A tryptophan lies among acidic, basic and hydrophobic side chains on one face of a helix-turn-helix protein from Xanthomonadaceae, the target of this nanobody. Every structure and outcome here is a model's prediction of the interface, and none is a laboratory measurement.

Target sequence: MEVSNTGARIRAARKELAMSQEHLSKRLGIHRATLGRWESDPSFVPSLDHLLALSHELDVGVAWLVGRNEQQATSAATRPNTRHELEERLMSVSKHVPVSVLVNVVTLLESATVYLDA

Starting nanobody: QVQLVESVGGLVQPGDSLRLSCAASGPNPDLSLTAWFRQVPGKEREFVSHIKLSGSTDYADSVEGRFTISRDSAKRTVYLQMNTLAPEDTAAYYCAARGALGVYGYEGLGKMSWGQGTLVTVSS

Predicted starting complex, target first:
Amino acid sequence: MEVSNTGARIRAARKELAMSQEHLSKRLGIHRATLGRWESDPSFVPSLDHLLALSHELDVGVAWLVGRNEQQATSAATRPNTRHELEERLMSVSKHVPVSVLVNVVTLLESATVYLDA
Amino acid sequence: QVQLVESVGGLVQPGDSLRLSCAASGPNPDLSLTAWFRQVPGKEREFVSHIKLSGSTDYADSVEGRFTISRDSAKRTVYLQMNTLAPEDTAAYYCAARGALGVYGYEGLGKMSWGQGTLVTVSS
């Protein structure tokens, strides 16, 4: 686990795609210098809006960007590794969330199906 | 292990078009990110294009407007349509992919799987 902060994780994901700071910052609608500071400041975490944009542009999880997958309370041995396992985990977790959160999750999934069918 | 197999490239003239394909096979072929890179001998591999899990696309400035990436999920295949080819586009083209489940919260930054590469030559 060499990558320990959000800035370093942004840089690693960007470099995996061989993408310049200039290119990524243009996609995000920010100045290249701002992205440079995000990547170099070990204590800085971008706003939620910027984390969502990074997640979308780099195809990485927000939880991974902020380090939450290292801080999960659940056992790593139970992490899903197949579509079926992920679907089972979704059903299990859904039993413990408020209905308002569940509505948002269902809405997101329905939106994704419309997008992929388009 | 996911395997990626690129189509045969070719030798073309300036202004020609060529379409590359990249087919994914093997266990658990659901991929979040599929991308094309290219490499001229003696230079570092460079980003060409990728298509995100959402279906949104991104292109290097040098190819935007000329190249189009697309995906056929039923065939587990990604395409790169290359139009208006120029000698500067001569390179070995590689497709690459990450597994979808590893990226979005459980495995951290997943390892890219790479195709074998295919040569595209645009005569000068």

Residues are numbered sequentially along each chain, without an antibody numbering scheme. Replacements are always in the nanobody. Each trial is compared with the template, the best design so far, which at first is the starting sequence.

## Trial 1

Is the D58N variant a stronger binder, a weaker binder or unchanged?

Result: Much weaker, by prediction. In the template, Asp58 of CDR2 hydrogen-bonds to the target's His23 and forms a salt bridge with its Arg27. With asparagine, the model cannot place the nanobody reliably. The two side chains are similar in shape, so the negative charge probably matters, despite the target's nearby Glu57.

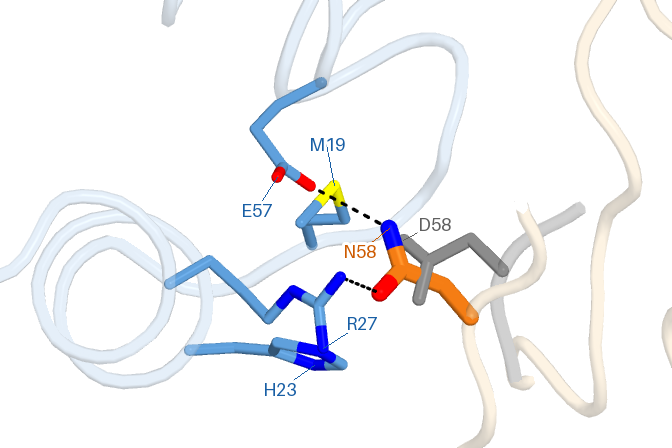
D58N near target His23, Arg27 and Glu57, with the old side chain gray, the new one orange and target residues blue. The close-ups each come from a single predicted structure, whose polar contacts are dashed; the description keeps to bonds found in a majority of the models.

## Trial 2

How does the Y106T/L109P variant bind compared with the template?

Result: It is predicted to bind far more tightly and becomes the template. In CDR3, Tyr106 only grazes the target's Arg79, whereas threonine rests against Asn69. Leu109 lies against target Ala12, Ala13, Glu16 and Trp64; proline keeps Trp64 and picks up Val60, a hydrophobic pair suited to its ring.

Elsewhere, the binder's Ser32 gains a hydrogen bond to target Asp59, and its Arg98 switches salt-bridge partner from Glu16 to Asp59. The loop may be better seated, but neither replacement can be credited alone.

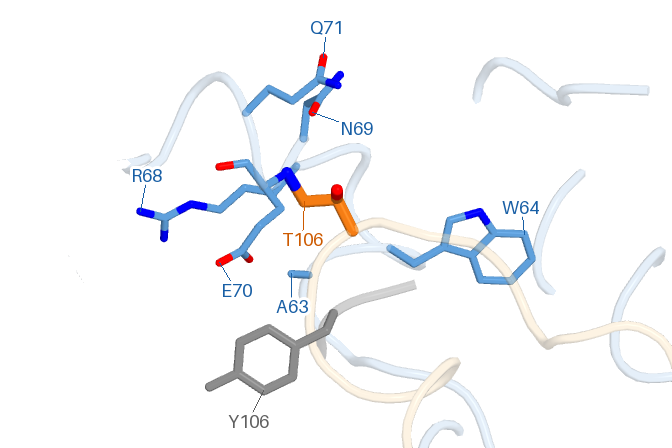
Y106T near target Ala63, Trp64 and Asn69.

## Trial 3

If R98N/V103Q were the only difference from the template, would binding remain the same?

Result: No, predicted binding falls sharply. Arg98 in CDR3 pairs with the target's Asp59 and hydrogen-bonds to the backbone there and at Leu58, while Val103 touches target Val60. The variant has no dependable placement. Asparagine lacks arginine's reach and charge, a likely cause, though the polar glutamine may contribute.

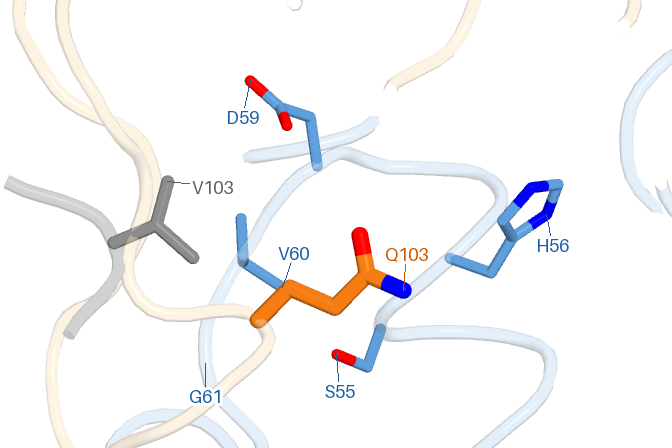
V103Q near target Asp59, Val60 and Gly61.

## Trial 4

Does L33A/Y104P undermine what the template does well?

Result: No, it keeps pace in the model, and the template stays. Alanine at CDR1 position 33 keeps contact with target Asp59 but loses Leu17. Proline in CDR3 gives up Tyr104's contacts with target Arg79, Pro80 and Leu86. The nanobody shifts, and its His50 hydrogen-bonds to Asp59 as the Ser32 bond and Arg98 salt bridge disappear, which may compensate.

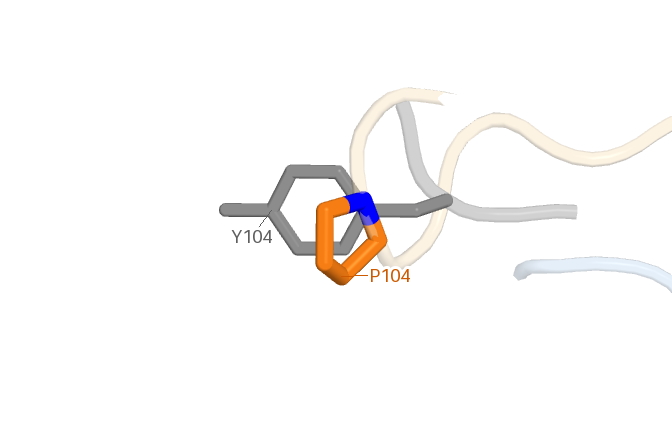
Y104P, with no target residue near enough to draw.

## Trial 5

If you introduce D30N/S32G, does binding go down?

Result: Yes, the predicted drop is large. In CDR1, Asp30 only brushes target Arg83, and asparagine makes no lasting contact. Glycine lacks the hydroxyl with which Ser32 bonds to target Asp59. The nanobody moves, losing the Arg98 salt bridge too. Trial 4 tolerates the loss of both bonds, so they are an incomplete explanation; glycine may also loosen the loop.

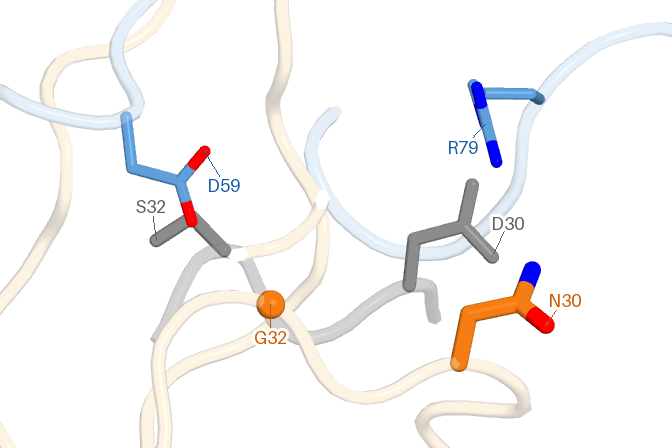
S32G and D30N with target Asp59 and Arg79.

## Trial 6

Where does Y104L/T106I belong: stronger, weaker or unchanged?

Result: Essentially unchanged in the prediction, so it is not carried forward. Leucine retains only a glancing touch on target Leu86, and isoleucine rests on Ala63 where threonine meets Asn69. Again, the CDR3 tyrosine's contacts look dispensable.

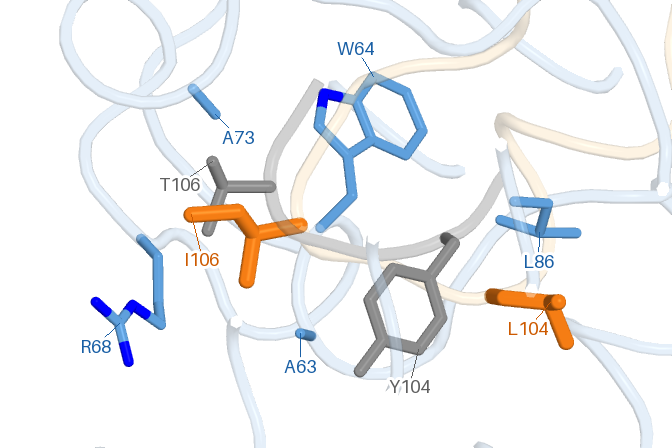
T106I and Y104L with target Ala63, Trp64 and Leu86.

## Trial 7

How does S54N compare with the template in binding?

Result: It is expected to bind about equally, and the template stays. Serine and asparagine at this CDR2 position both just skim the target's His56. The binder's Lys52 gains a hydrogen bond to the His56 backbone, without evident benefit.

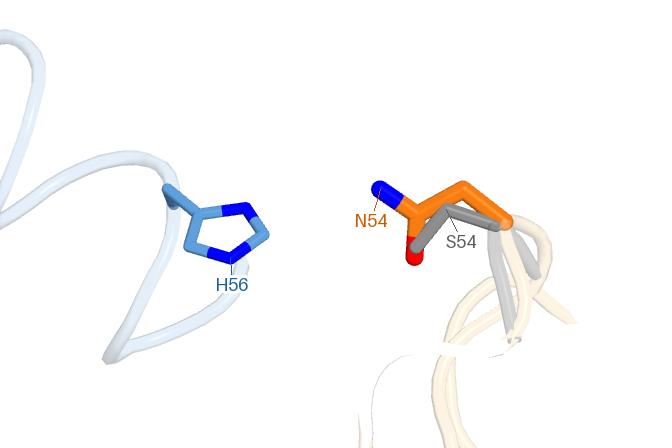
S54N beside target His56.

## Trial 8

Would binding stay the same with D30T/K52R?

Result: No, it is predicted to decrease. Threonine loses Asp30's faint contact with target Arg83. In CDR2, Lys52 lies against target His56 and Glu57, near the like-charged Arg27. Arginine stays near that charge but adds a salt bridge and a backbone hydrogen bond with Glu57. Meanwhile, the Ser32 bond and Arg98 salt bridge to target Asp59 vanish, so the gains may come at their expense.

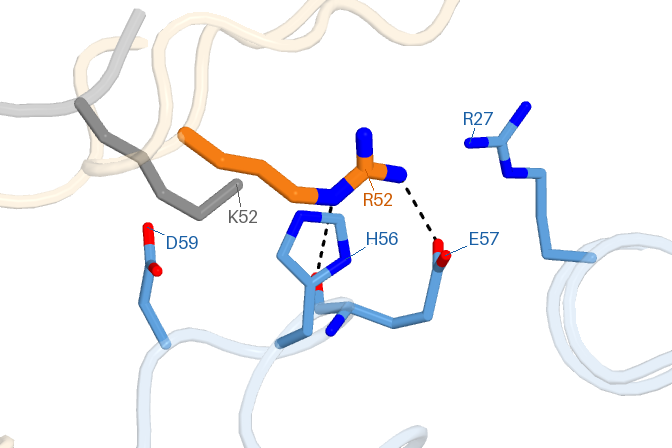
K52R among target Arg27, His56, Glu57 and Asp59.

## Trial 9

Does D58N/T106Y undermine the template's hold on the target?

Result: Yes, severely, according to the model, which settles on no binding position. The variant gives up Asp58's charge pairing with target Arg27 and Thr106's contact with Asn69. D58N is damaging alone in trial 1, so it may be explanation enough.

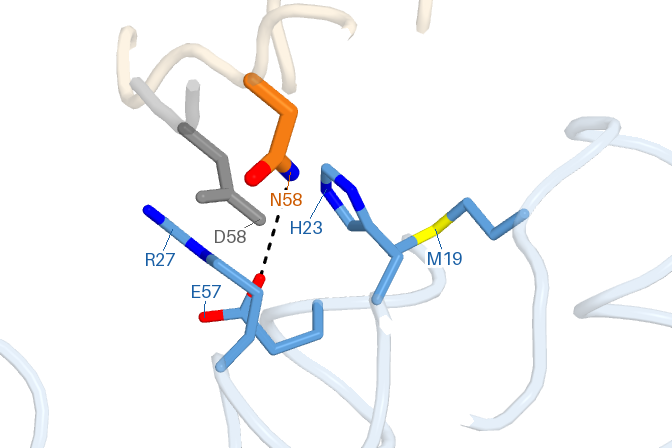
D58N with target Met19, His23, Arg27 and Glu57.

## Trial 10

Does binding drop if you introduce L101A/Y104D?

Result: No, predicted binding holds roughly steady, and the template is kept. Leu101 touches target Asn81, and Tyr104 covers Arg79, Pro80 and Leu86. Neither new side chain keeps a consistent contact, suggesting that this part of CDR3 contributes little.

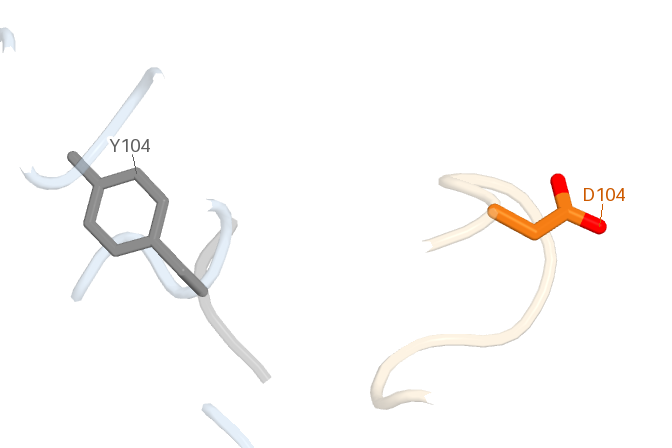
Y104D, with no target residue within drawing range.

## Trial 11

Would you class L33Y/D58S as stronger, weaker or unchanged?

Result: Far weaker in the model, with no trustworthy complex. Serine is neutral and cannot reproduce Asp58's salt bridge to target Arg27. Tyrosine may also crowd the space where Leu33 meets target Leu17 and Asp59, but the two effects cannot be separated.

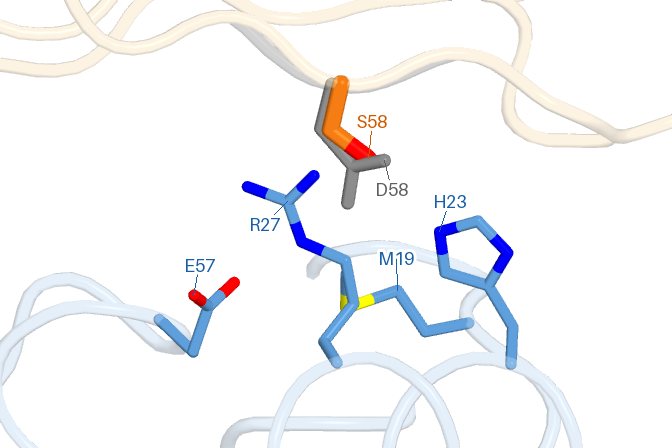
D58S near target His23, Arg27 and Glu57.

## Trial 12

How does K52N/D58L bind relative to the template?

Result: It is predicted to bind much more weakly, and its position on the target is uncertain. Asparagine shortens the side chain that lies along target His56 and Glu57. Leucine offers neither a charge for target Arg27 nor a hydrogen bond for His23, which fits the other losses at position 58.

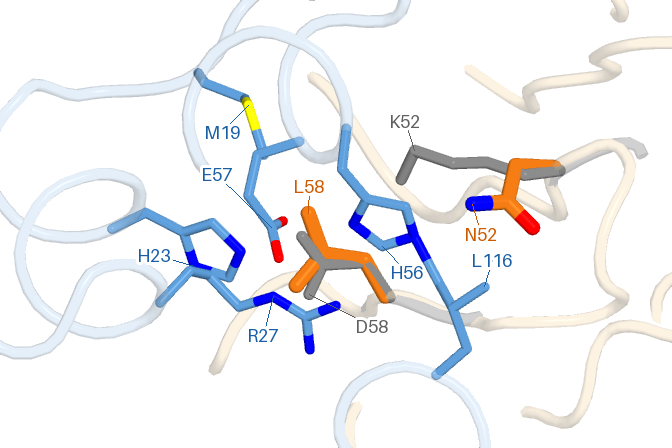
D58L and K52N with target His23, Arg27, His56 and Glu57.

## Trial 13

With S54D/M112L as the only difference, is binding the same?

Result: No, computed binding increases, and this becomes the template. Aspartate hydrogen-bonds to target His56, which Ser54 only skims, and the binder's Lys52 and Ser56 also bond to that residue. In CDR3, leucine sits against target Glu16, where Met112 makes only light contact. A carboxylate suits histidine better than the neutral amide of trial 7 seems to, though the leucine may share the credit.

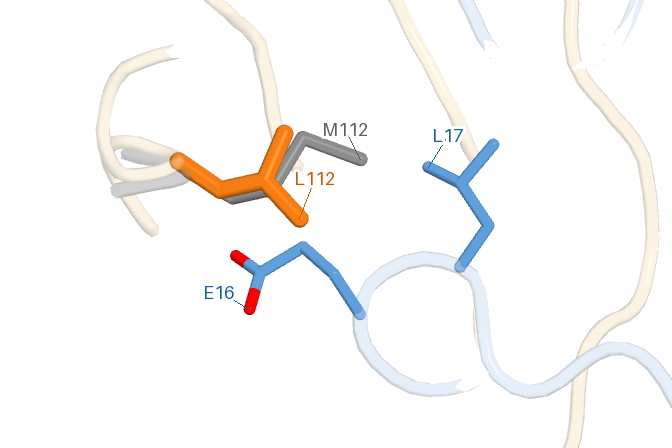
M112L beside target Glu16 and Leu17.

## Trial 14

Does H50Y undermine the template's existing interface?

Result: No, it builds on it, improving predicted binding and becoming the template. His50 in CDR2 scarcely reaches target Met19 and Glu57. The longer tyrosine lies against both and hydrogen-bonds to the side chain and backbone of Glu57. The framework's Phe47 also gains a backbone hydrogen bond with target Ala18. This single replacement earns the credit, probably because it offers a ring to the methionine and a hydroxyl to the glutamate.

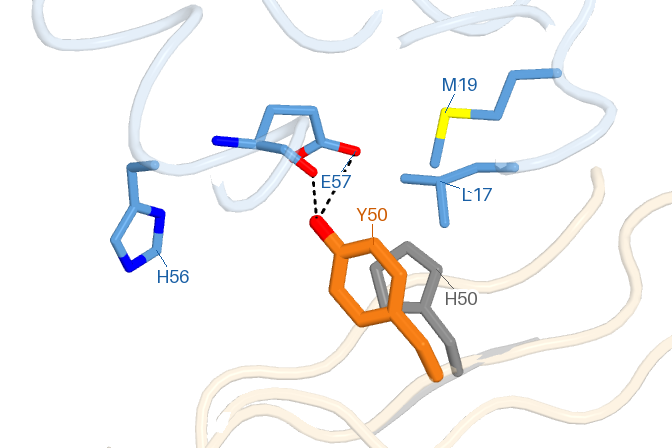
H50Y with target Leu17, Met19, His56 and Glu57.

## Trial 15

If you add S32F/R98P, does binding decline?

Result: Yes, steeply in the prediction, and no reliable binding position remains. Ser32 and Arg98 both engage target Asp59. Neither phenylalanine nor proline can donate a side-chain hydrogen bond, so the aspartate presumably loses both partners. Added bulk or a constrained backbone could also hurt.

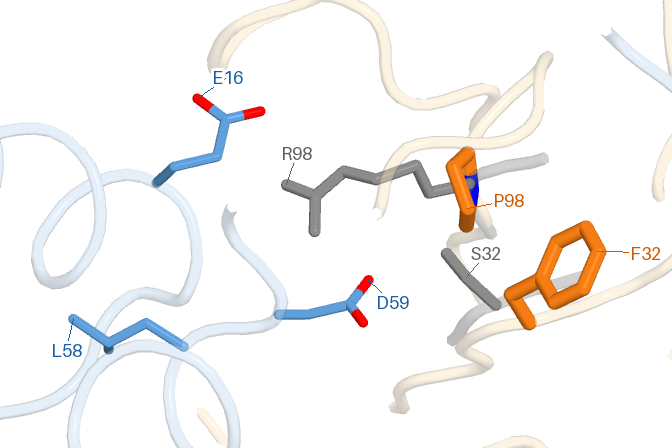
S32F and R98P with target Glu16, Leu58 and Asp59.

## Trial 16

Is Y59L/V103I stronger, weaker or unchanged?

Result: About unchanged by prediction, so the template stays. At binder position 59 in CDR2, tyrosine and leucine alike only brush target His23. Val103 now just grazes target Arg79, whereas isoleucine settles against Asp59, Val60 and Gly61. The contacts do not explain why this brings no gain.

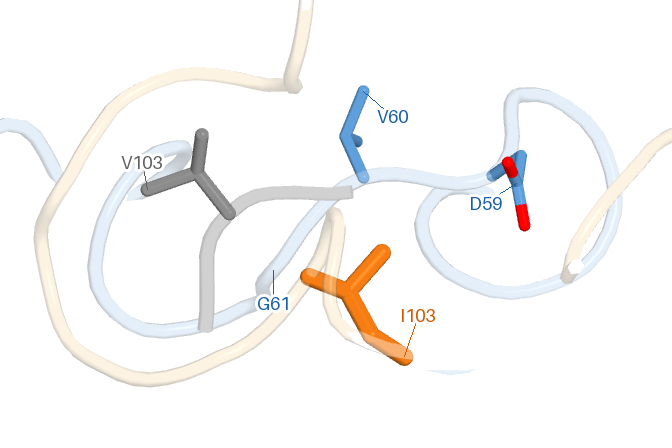
V103I beside target Asp59, Val60 and Gly61.

## Trial 17

How does the K52R/Y59L variant bind compared with the template?

Result: More weakly, the model predicts. Lys52 now forms a salt bridge with target Asp59. Arginine pairs with Glu57 instead and approaches the positive Arg27, while the binder's Tyr50 loses its hydrogen bonds to Glu57. Leu59 still only brushes target His23. Since Y59L is tolerated in trial 16 and K52R also accompanies a decline in trial 8, arginine is the likelier cause.

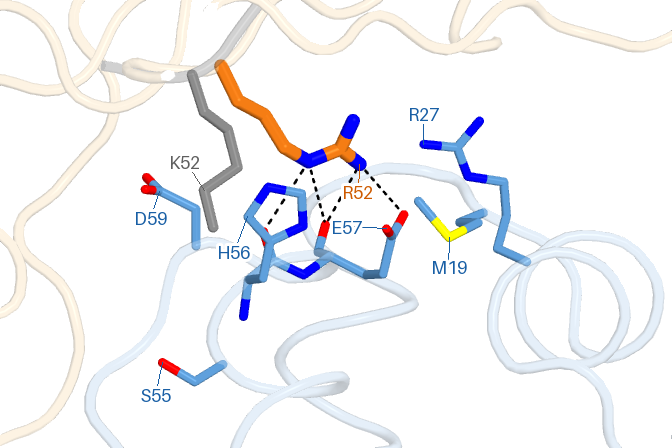
K52R with target Arg27, His56, Glu57 and Asp59.

## What the target wants

The best design comes from trial 14. It carries H50Y/S54D/Y106T/L109P/M112L and is predicted to bind far better than the starting nanobody, with a confidently modelled interface.

Final nanobody: QVQLVESVGGLVQPGDSLRLSCAASGPNPDLSLTAWFRQVPGKEREFVSYIKLDGSTDYADSVEGRFTISRDSAKRTVYLQMNTLAPEDTAAYYCAARGALGVYGTEGPGKLSWGQGTLVTVSS

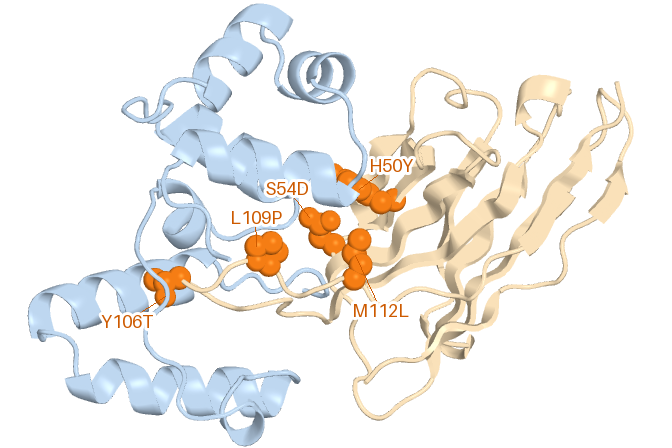
The final complex, with the target pale blue, the binder pale orange and side chains that differ from the start as orange spheres.

The predictions favor a polar network around the target's His23, Arg27 and His56 to Asp59. On the binder, that means aspartate at 58 for His23 and Arg27, and tyrosine at 50 for Met19 and Glu57. It also means Ser32, Lys52 and Arg98 around Asp59, although these three are only ever changed alongside other residues.

Also favored, as pairs, are Asp54 with Leu112, meeting target His56 and Glu16, and Thr106 with Pro109, whose ring lies on target Val60 and Trp64. The framework's Phe37 and Phe47, never varied, cover the target around Ala18. Binder positions 101 and 104 appear tolerant.

The predictions argue against removing the charge at binder position 58 or 98, stripping the hydroxyl from 32, or placing arginine at 52, where its new contacts seem to displace existing ones.